# Nanobody substitutions against serine acetyltransferase

The target was serine acetyltransferase from Enterobacteriaceae.

Target sequence: MLKKNAYDFLIRCLSDEVIRSPRPFSWFKTIHCGLKCADRRFYFWYRIWGYIYKTNTGFIHKFSMKRLNRLNHQYAIDIAPDAVIGEGFRIRHFPGIVIRPGCIIGKKVVLRQNTTIGSKTFNGEGTVIIGDHVDIGANSFILGDINIGSNVTIGAMSFIDKDIPDNHTVYTVKSNKTYLTKNMDNQQSAISNQQSAITTII

Starting nanobody, numbered sequentially rather than by an antibody scheme: QVQLVESGGGLVQPGGSLRLSCVASGFTSSDTYDNWFRQAPGKEREFVAGVYEKVGTRYYADSVKGRFTVSRDDAKNTVYLQMNSLKPEDTGVYYCKRYDFRERKTLWGQGTQVTVSS

The two are predicted to dock like this:
């Protein structure tokens, strides 16, 4: 029963992330896409080694853990092998994603660079649970023990440590403080004479 | 009314075994993430083991790997923790915790005492 559930999950993940087609699952298509398509390659190996990691013991388990660690290094990320990420997830920009053990993340989640999902403590206490169709802005921190619902949008540079209901948008309010630099006799105040609103898209 | 009830705790000698049970009642969904936590006197509650049966995943704290096994019986709506080779540092109150993905709710049991002593 455990291995069947893990295999069914693997097939759903590969279908949504590697094949990306409503047609019946095909190992030949999956391997072809996984090896030939650079934008599918991470998901192919992540899901294959993740399955082997979960369903084996001894040497094969340890080997799969080495493969997952190498994959993390290759993409400059740190996704715990024990983390669960549902089918159809997308990483927009890889570097700096950290997902700690015990995180349960739903389907169709979008992740971006420099995003941390995990426990508030180094002891690993608490669980982060994230629903389906969650869009997570870059440079965000999601720290458990919390439940985030489905159809949630998290703004860039957000610090999330409280539950978020379904169908909500959340962001952390940000503000700038600007001061004249001390002891700059020839420096003009650039703030009072120029107004420019620049939105940084990440 | 939904609830979680732990049982199977007791006093056991070092090296012995216990099997804890967590019976879930009032739940209608099988899409649940089930955990065991423990708390020794004067210490914070710590993760012990977890199971997400829908995707076939089991989790263990490093301190219990190879000694404890978490399992689930869907027909009885019961989660088990088989504890082998018990050590005095395993002493504490053991809690089950369940997250129900359908109801979006977390529940805790009331705990069962495990004491490992000569």
């Amino acid at each position: 029963m455990l291995k069947k559930n893990a295999y069914d999950f693997l097939i759903r993940c590969l279908s949504d992330e590697v094949i990306r087609s409503p047609r019946p699952f095909s190992w030949f298509k999956t391997i072809h896409c996984g090896l030939k398509c650079a934008d599918r390659r991470f998901y192919f190996w992540y899901r294959i080694w993740g399955y082997i990691y979960k369903t084996n013991t001894g040497f094969i388990h340890k080997f799969s853990m080495k493969r997952l660690n190498r994959l993390n290094h290759q993409y400059a990320i740190d996704i715990a092998p024990d983390a669960v990420i549902g089918e159809g997830f997308r990483i927009r920009h890889f570097p700096g994603i950290v997902i700690r053990p015990g995180c349960i993340i739903g389907k169709k989640v979008v992740l971006r660079q420099n995003t941390t999902i995990g426990s508030k403590t180094f002891n690993g206490e608490g669980t982060v649970i994230i629903g389906d169709h969650v869009d997570i802005g870059a440079n965000s921190f999601i720290l458990g023990d919390i439940n985030i619902g489905s159809n949630v949008t998290i703004g860039a540079m957000s610090f999330i440590d409280k539950d978020i209901p379904d169908n909500h948008t959340v962001y952390t309010v940000k503000s700038n403080k600007t001061y004249l630099t001390k002891n700059m006799d020839n420096q003009q105040s650039a703030i009072s004479n120029q107004q420019s609103a620049i939105t940084t898209i990440i | 009314q939904v609830q979680l009830v732990e049982s199977g705790g007791g006093l056991v000698q070092p090296g012995g075994s216990l099997r804890l049970s967590c019976v879930a009642s009032g739940f209608t969904s099988s899409d649940t993430y089930d955990n065991w936590f423990r708390q020794a006197p004067g210490k914070e509650r710590e993760f012990v083991a977890g199971v997400y049966e829908k995707v076939g995943t089991r989790y263990y704290a490093d301190s219990v790997k190879g000694r404890f096994t978490v399992s689930r019986d869907d027909a009885k709506n019961t989660v088990y923790l088989q504890m082998n080779s018990l050590k005095p540092e395993d002493t504490g109150v053991y809690y089950c915790k369940r997250y129900d993905f359908r109801e979006r709710k977390t529940l805790w049991g009331q705990g069962t005492q495990v004491t490992v002593s000569s």

Every structure and every effect on binding described here came from computation, not from experiment.

## 1. Y59M

Y59M, in CDR2, was predicted to boost binding and gave the new working design. The binder's Tyr59 had rested against target Asp82 and hydrogen-bonded to its backbone. Met59 kept the packing without the bond, while binder Thr57 and Lys97 gained hydrogen bonds to target Lys54 and Thr127, respectively. A flexible side chain may have let the surrounding interface settle better than the rigid ring had.

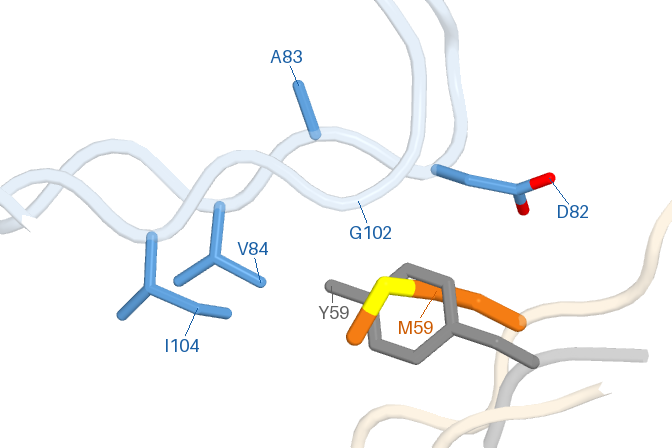
Y59M, with the old side chain in gray, the new one in orange, and target Asp82, Ala83, Val84, Gly102 and Ile104 in blue. Each close-up shows one of several predicted models, with close polar atoms joined by dashes; the text goes by what most predictions agree on, which may be fewer bonds.

## 2. Y99L

Predicted affinity was lower with Y99L, in CDR3, so Tyr99 stayed. The tyrosine had spanned target Ile129 and Asn147, whereas leucine reached only Ile129. Nearby, binder Lys97 lost both its salt bridge to target Asp145 and its hydrogen bond to Thr127, suggesting that the ring also supported neighboring interactions.

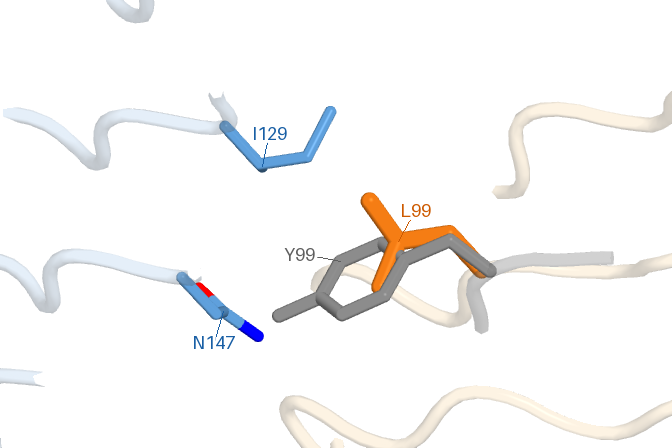
Y99L beside target Ile129 and Asn147.

## 3. Y52W

The CDR2 substitution Y52W was computed to be unfavorable and was dropped. Tryptophan kept the tyrosine's contact with target Ile104 and added Val84. However, the hydrogen bonds from binder Thr57 and Lys97 to target Lys54 and Thr127 disappeared, and binder Phe101 left target Ile129. The larger ring seemed to gain local contact at the expense of the wider fit.

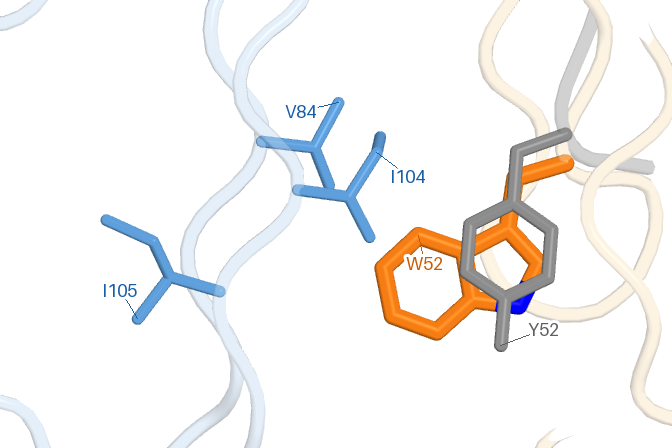
Y52W with target Val84, Ile104 and Ile105.

## 4. K97R

K97R, in CDR3, was predicted to be tolerated, with essentially no change, and the working design kept lysine. Arginine made the same salt bridge to target Asp145 and the same hydrogen bond to Thr127. Either long, positive side chain apparently served, and an added hydrogen bond from binder Thr106 to target Asn147 brought no clear benefit.

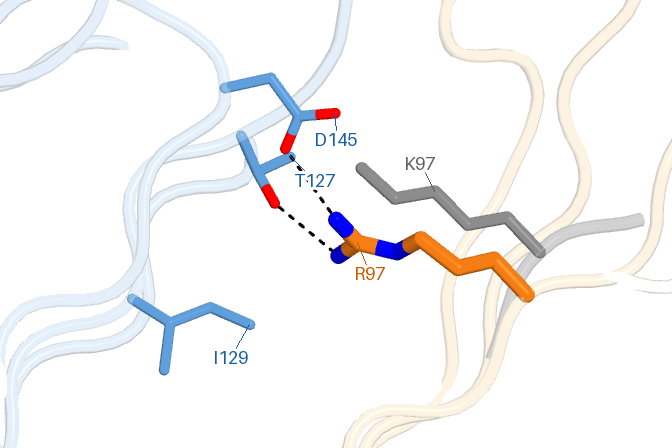
K97R near target Thr127, Ile129 and Asp145.

## 5. G56D

G56D, in CDR2, was predicted to be advantageous and joined Y59M in the working design. Glycine had only grazed the target's N-terminal segment. Aspartate packed against target Asn5 and Ala6 and hydrogen-bonded to both backbones and to the Asn5 side chain. These residues lay near the start of a helix, where exposed backbone NH groups generally welcome a short, negative side chain, which plausibly explained the gain.

Elsewhere, binder Tyr33 and Phe37 picked up contacts with target Thr127 and Gly126, although binder Thr57 lost its hydrogen bond to target Lys54.

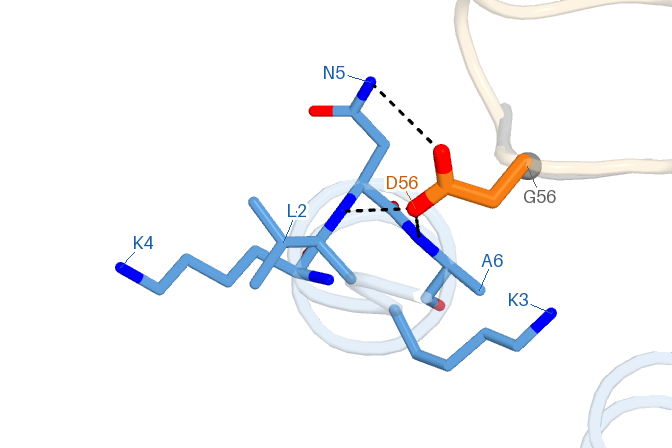
G56D alongside target residues Leu2 through Ala6.

## 6. K54E

K54E, in the binder's CDR2, was predicted to diminish binding and was not kept. Both lysine and glutamate merely brushed target Asn5, so direct contacts did not explain the result. Binder Asp56, however, lost its packing and backbone hydrogen bond with Asn5. Another negative charge between binder Glu53 and Asp56 may have unsettled the loop.

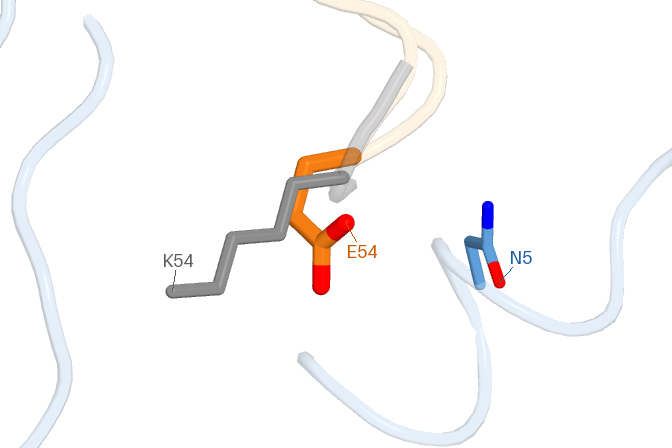
The binder's K54E substitution with target Asn5.

## 7. R104G

Predicted affinity was much lower for the CDR3 mutant R104G, and arginine was retained. Binder Arg104 had formed a salt bridge with target Asp166, while glycine made no lasting contact. Framework Phe37 of the binder also came away from target Glu125 and Gly126. The missing charge pair was a likely cause, though the added flexibility of glycine could have contributed.

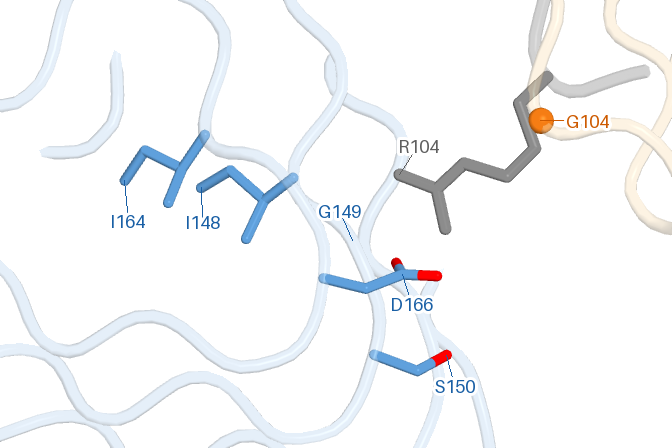
R104G with target Ile148, Gly149, Ser150, Ile164 and Asp166.

## 8. F101Y

F101Y, in CDR3, was computed to be favorable, making the working design G56D/Y59M/F101Y. Phenylalanine had touched target Ile104 and Ile129. Tyrosine kept only Ile129, and its hydroxyl made no hydrogen bond to the target, so the local contacts offered no explanation. The benefit may have come from a shift in the overall fit, since binder Phe47 now met target Pro101 and Gly102, and binder Met59 reached target Ala83.

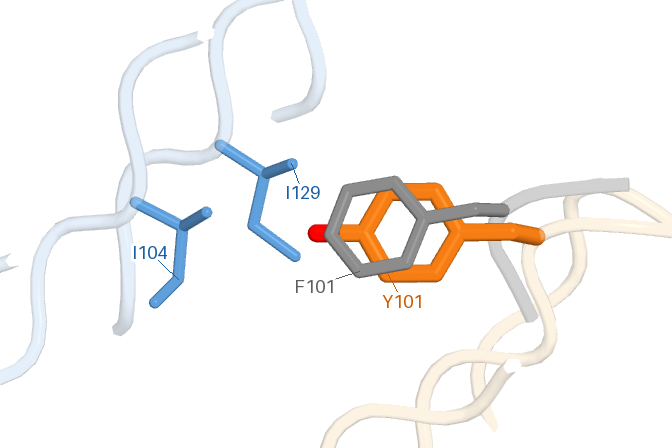
F101Y next to target Ile104 and Ile129.

## 9. D56R

D56R, in CDR2, was predicted to be severely damaging, so Asp56 remained. Arginine gave up the hydrogen bonds to target Asn5 and Ala6 and lay against Leu2 instead. The backbone of binder Glu53 also lost its bond to Asn5. A long, positive side chain was probably a poor match for a helix start that offered hydrogen-bond donors and already had target Lys3 and Lys4 close by.

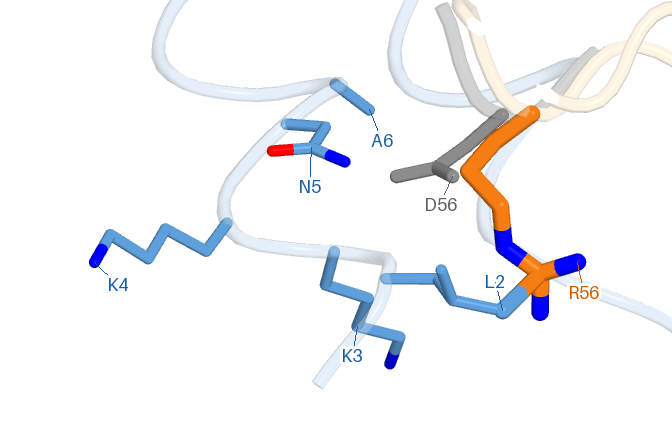
D56R alongside target Leu2, Lys3, Lys4, Asn5 and Ala6.

## 10. M59N

The CDR2 mutant M59N was computed to be highly unfavorable and was discarded. In the working design, Met59 lay across target Asp82, Ala83, Val84, Gly102 and Ile104. The mutant could not be placed reliably on the target, leaving its contacts unknown. Asparagine was presumably too short and polar to cover this largely nonpolar patch.

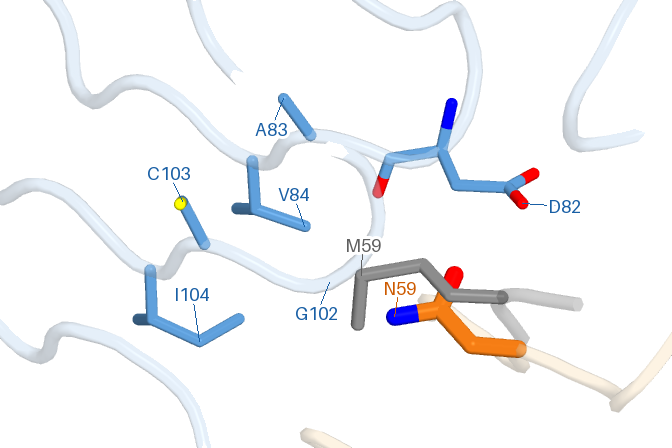
M59N with target Asp82 through Val84 and Gly102 through Ile104.

## 11. Y101H

Y101H, in CDR3, was predicted to diminish binding sharply, and Tyr101 was kept. Where tyrosine had packed against target Ile129, histidine only skimmed Ile104 and Ile129. The contacts of binder Phe47 with target Pro101 and of binder Met59 with target Ala83 also vanished. The smaller, more polar ring seemed less suited to these isoleucines than either phenylalanine or tyrosine.

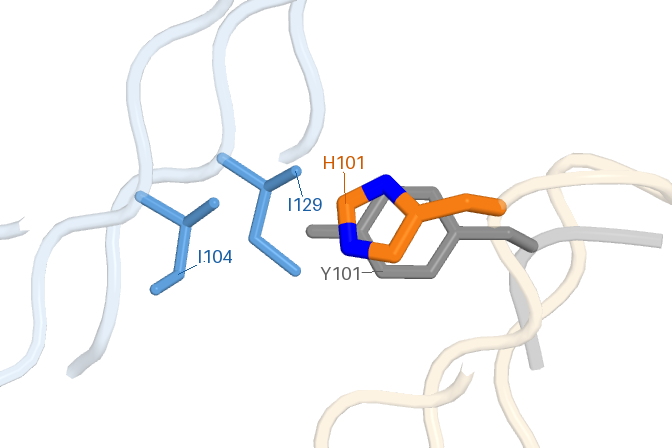
Y101H beside target Ile104 and Ile129.

## 12. Y52Q

With Y52Q, in CDR2, predicted affinity was far lower, and the working design was unchanged. Tyr52 had leaned on target Ile104, and no dependable binding arrangement emerged for the glutamine mutant. Together with the milder setback from tryptophan, this suggested a need for an aromatic face of about tyrosine's size.

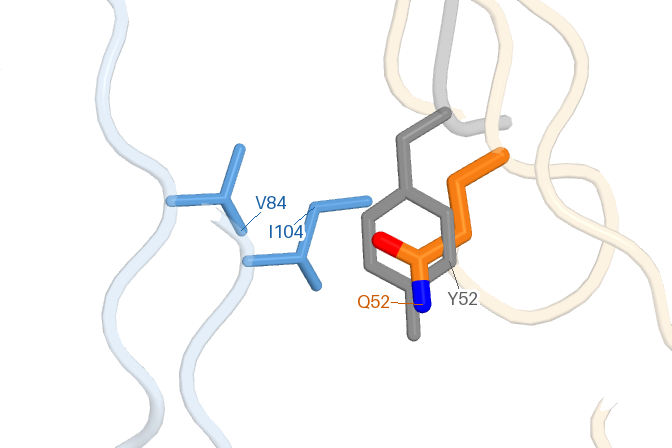
Y52Q near target Val84 and Ile104.

## 13. M59Y

M59Y, which restored the starting CDR2 residue, was predicted to be very damaging, so Met59 stayed. Methionine had covered the patch around target Val84 and Ile104, whereas the tyrosine mutant yielded no trustworthy complex. Because the starting design had accommodated Tyr59, the fit reached after G56D and F101Y may have left less room for its ring. The cost of a residue can depend on the rest of the sequence.

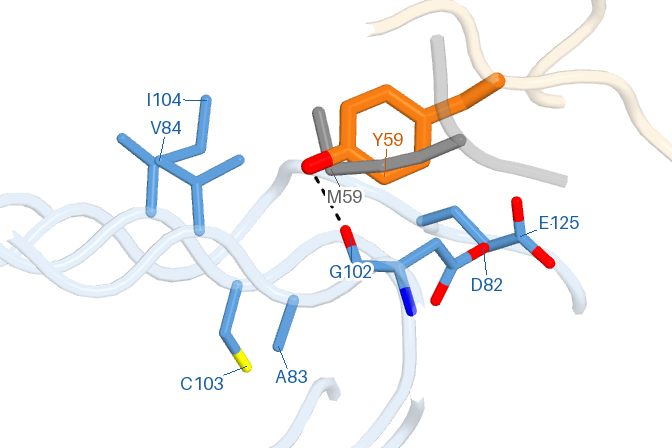
M59Y among target residues including Asp82, Val84, Gly102, Ile104 and Glu125.

## 14. Y33S

Y33S, in CDR1, was computed to be strongly unfavorable and was not adopted. Tyr33 had hydrogen-bonded to the backbone of target Gly102 while packing against Gly102, Ile104, Thr127 and Ile129. The mutant's position on the target was uncertain. Serine retained a hydroxyl, but without the ring it could probably neither reach that backbone nor cover the isoleucines.

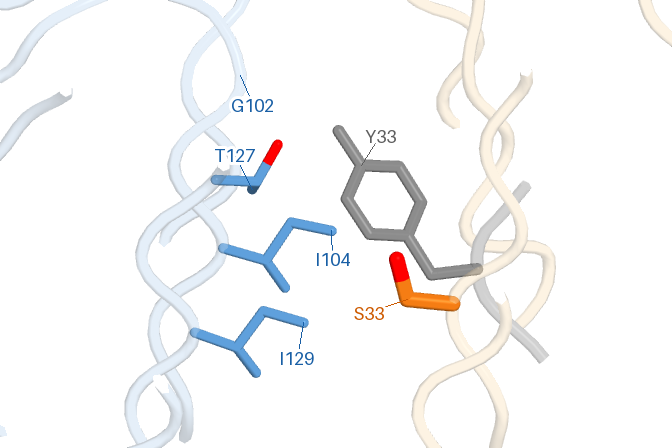
Y33S with target Gly102, Ile104, Thr127 and Ile129.

## 15. Y99M

Predicted affinity fell steeply with Y99M, in CDR3, and tyrosine stayed in place. Tyr99 had bridged target Ile129 and Asn147, but the mutant gave no reliable structure for comparison. Although methionine had suited binder position 59, its flexible chain apparently could not replace a flat ring here.

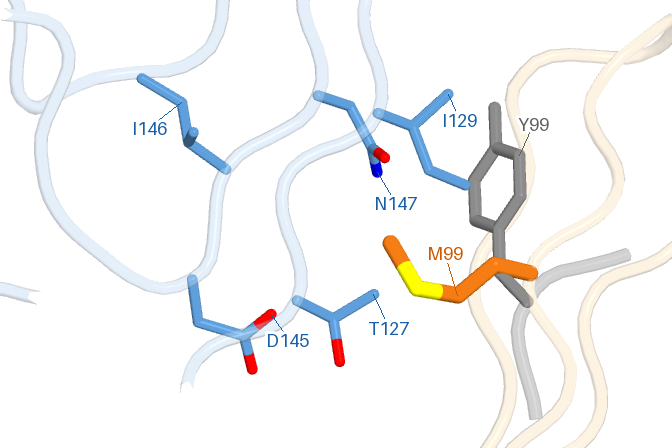
Y99M near target Thr127, Ile129, Asp145, Ile146 and Asn147.

## 16. Y99L

Y99L, now made in the G56D/Y59M/F101Y background, was predicted to diminish binding greatly and was again rejected. As before, leucine kept target Ile129 and lost Asn147. This time binder Tyr33 lost its hydrogen bond to target Gly102, and binder Phe37 and Phe47 parted from target Gly126 and Pro101, though Phe37 gained Glu125. The larger penalty suggested that more of the interface had come to depend on Tyr99.

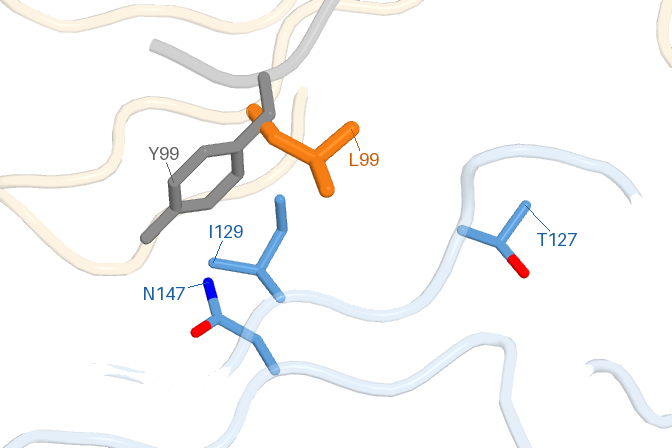
Y99L with target Thr127, Ile129 and Asn147.

## 17. Y33R

The CDR1 substitution Y33R was predicted to be highly damaging and was set aside. No convincing bound arrangement was found, so arginine's contacts could not be assigned. It likely offered a charged, flexible chain where target Ile104 and Ile129 favored a ring. Since serine had also fared badly, hydrogen-bonding ability alone seemed insufficient at this position.

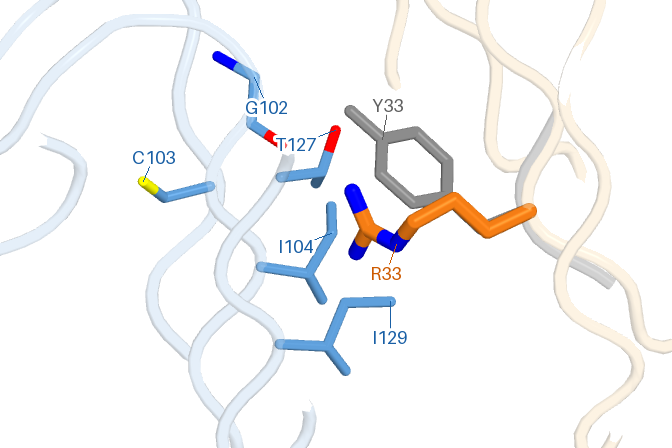
Y33R, laid onto the earlier design's pose, with target Gly102, Cys103, Ile104, Thr127 and Ile129.

## The final design and what the predictions favored

The best design was G56D/Y59M/F101Y, with a confidently modelled interface and much better predicted binding than the starting nanobody.

Final sequence: QVQLVESGGGLVQPGGSLRLSCVASGFTSSDTYDNWFRQAPGKEREFVAGVYEKVDTRMYADSVKGRFTVSRDDAKNTVYLQMNSLKPEDTGVYYCKRYDYRERKTLWGQGTQVTVSS

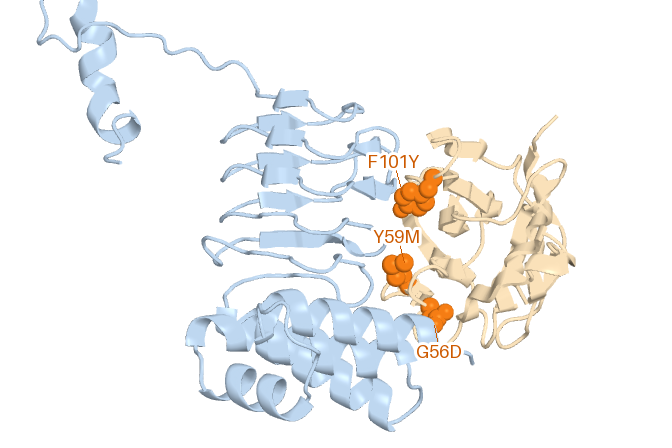
The whole final complex, with the target in pale blue, the binder in pale orange and the side chains changed by G56D/Y59M/F101Y as orange spheres.

The predictions favored aromatic cover over target Ile104 and Ile129, supplied by binder Tyr33, Tyr52, Tyr99 and Tyr101. The adjoining patch around target Val84 preferred a flexible, nonpolar methionine at binder position 59. Binder framework residues Phe37, Arg45 and Phe47 extended the interface onto the target loops around Pro101 and Glu125, although they were never varied.

Polar sites favored complementary partners. Binder position 56 did best with a short, negative hydrogen-bond acceptor facing target Asn5 and Ala6. Binder position 97 accepted lysine or arginine opposite target Asp145, and binder Arg104 paired with target Asp166.

The predictions argued against nonaromatic residues at binder positions 33, 52 and 99, tryptophan at 52, histidine at 101, and asparagine or tyrosine at 59. They also disfavored reversing the charge at binder positions 54 or 56, and removing the positive side chain at 104.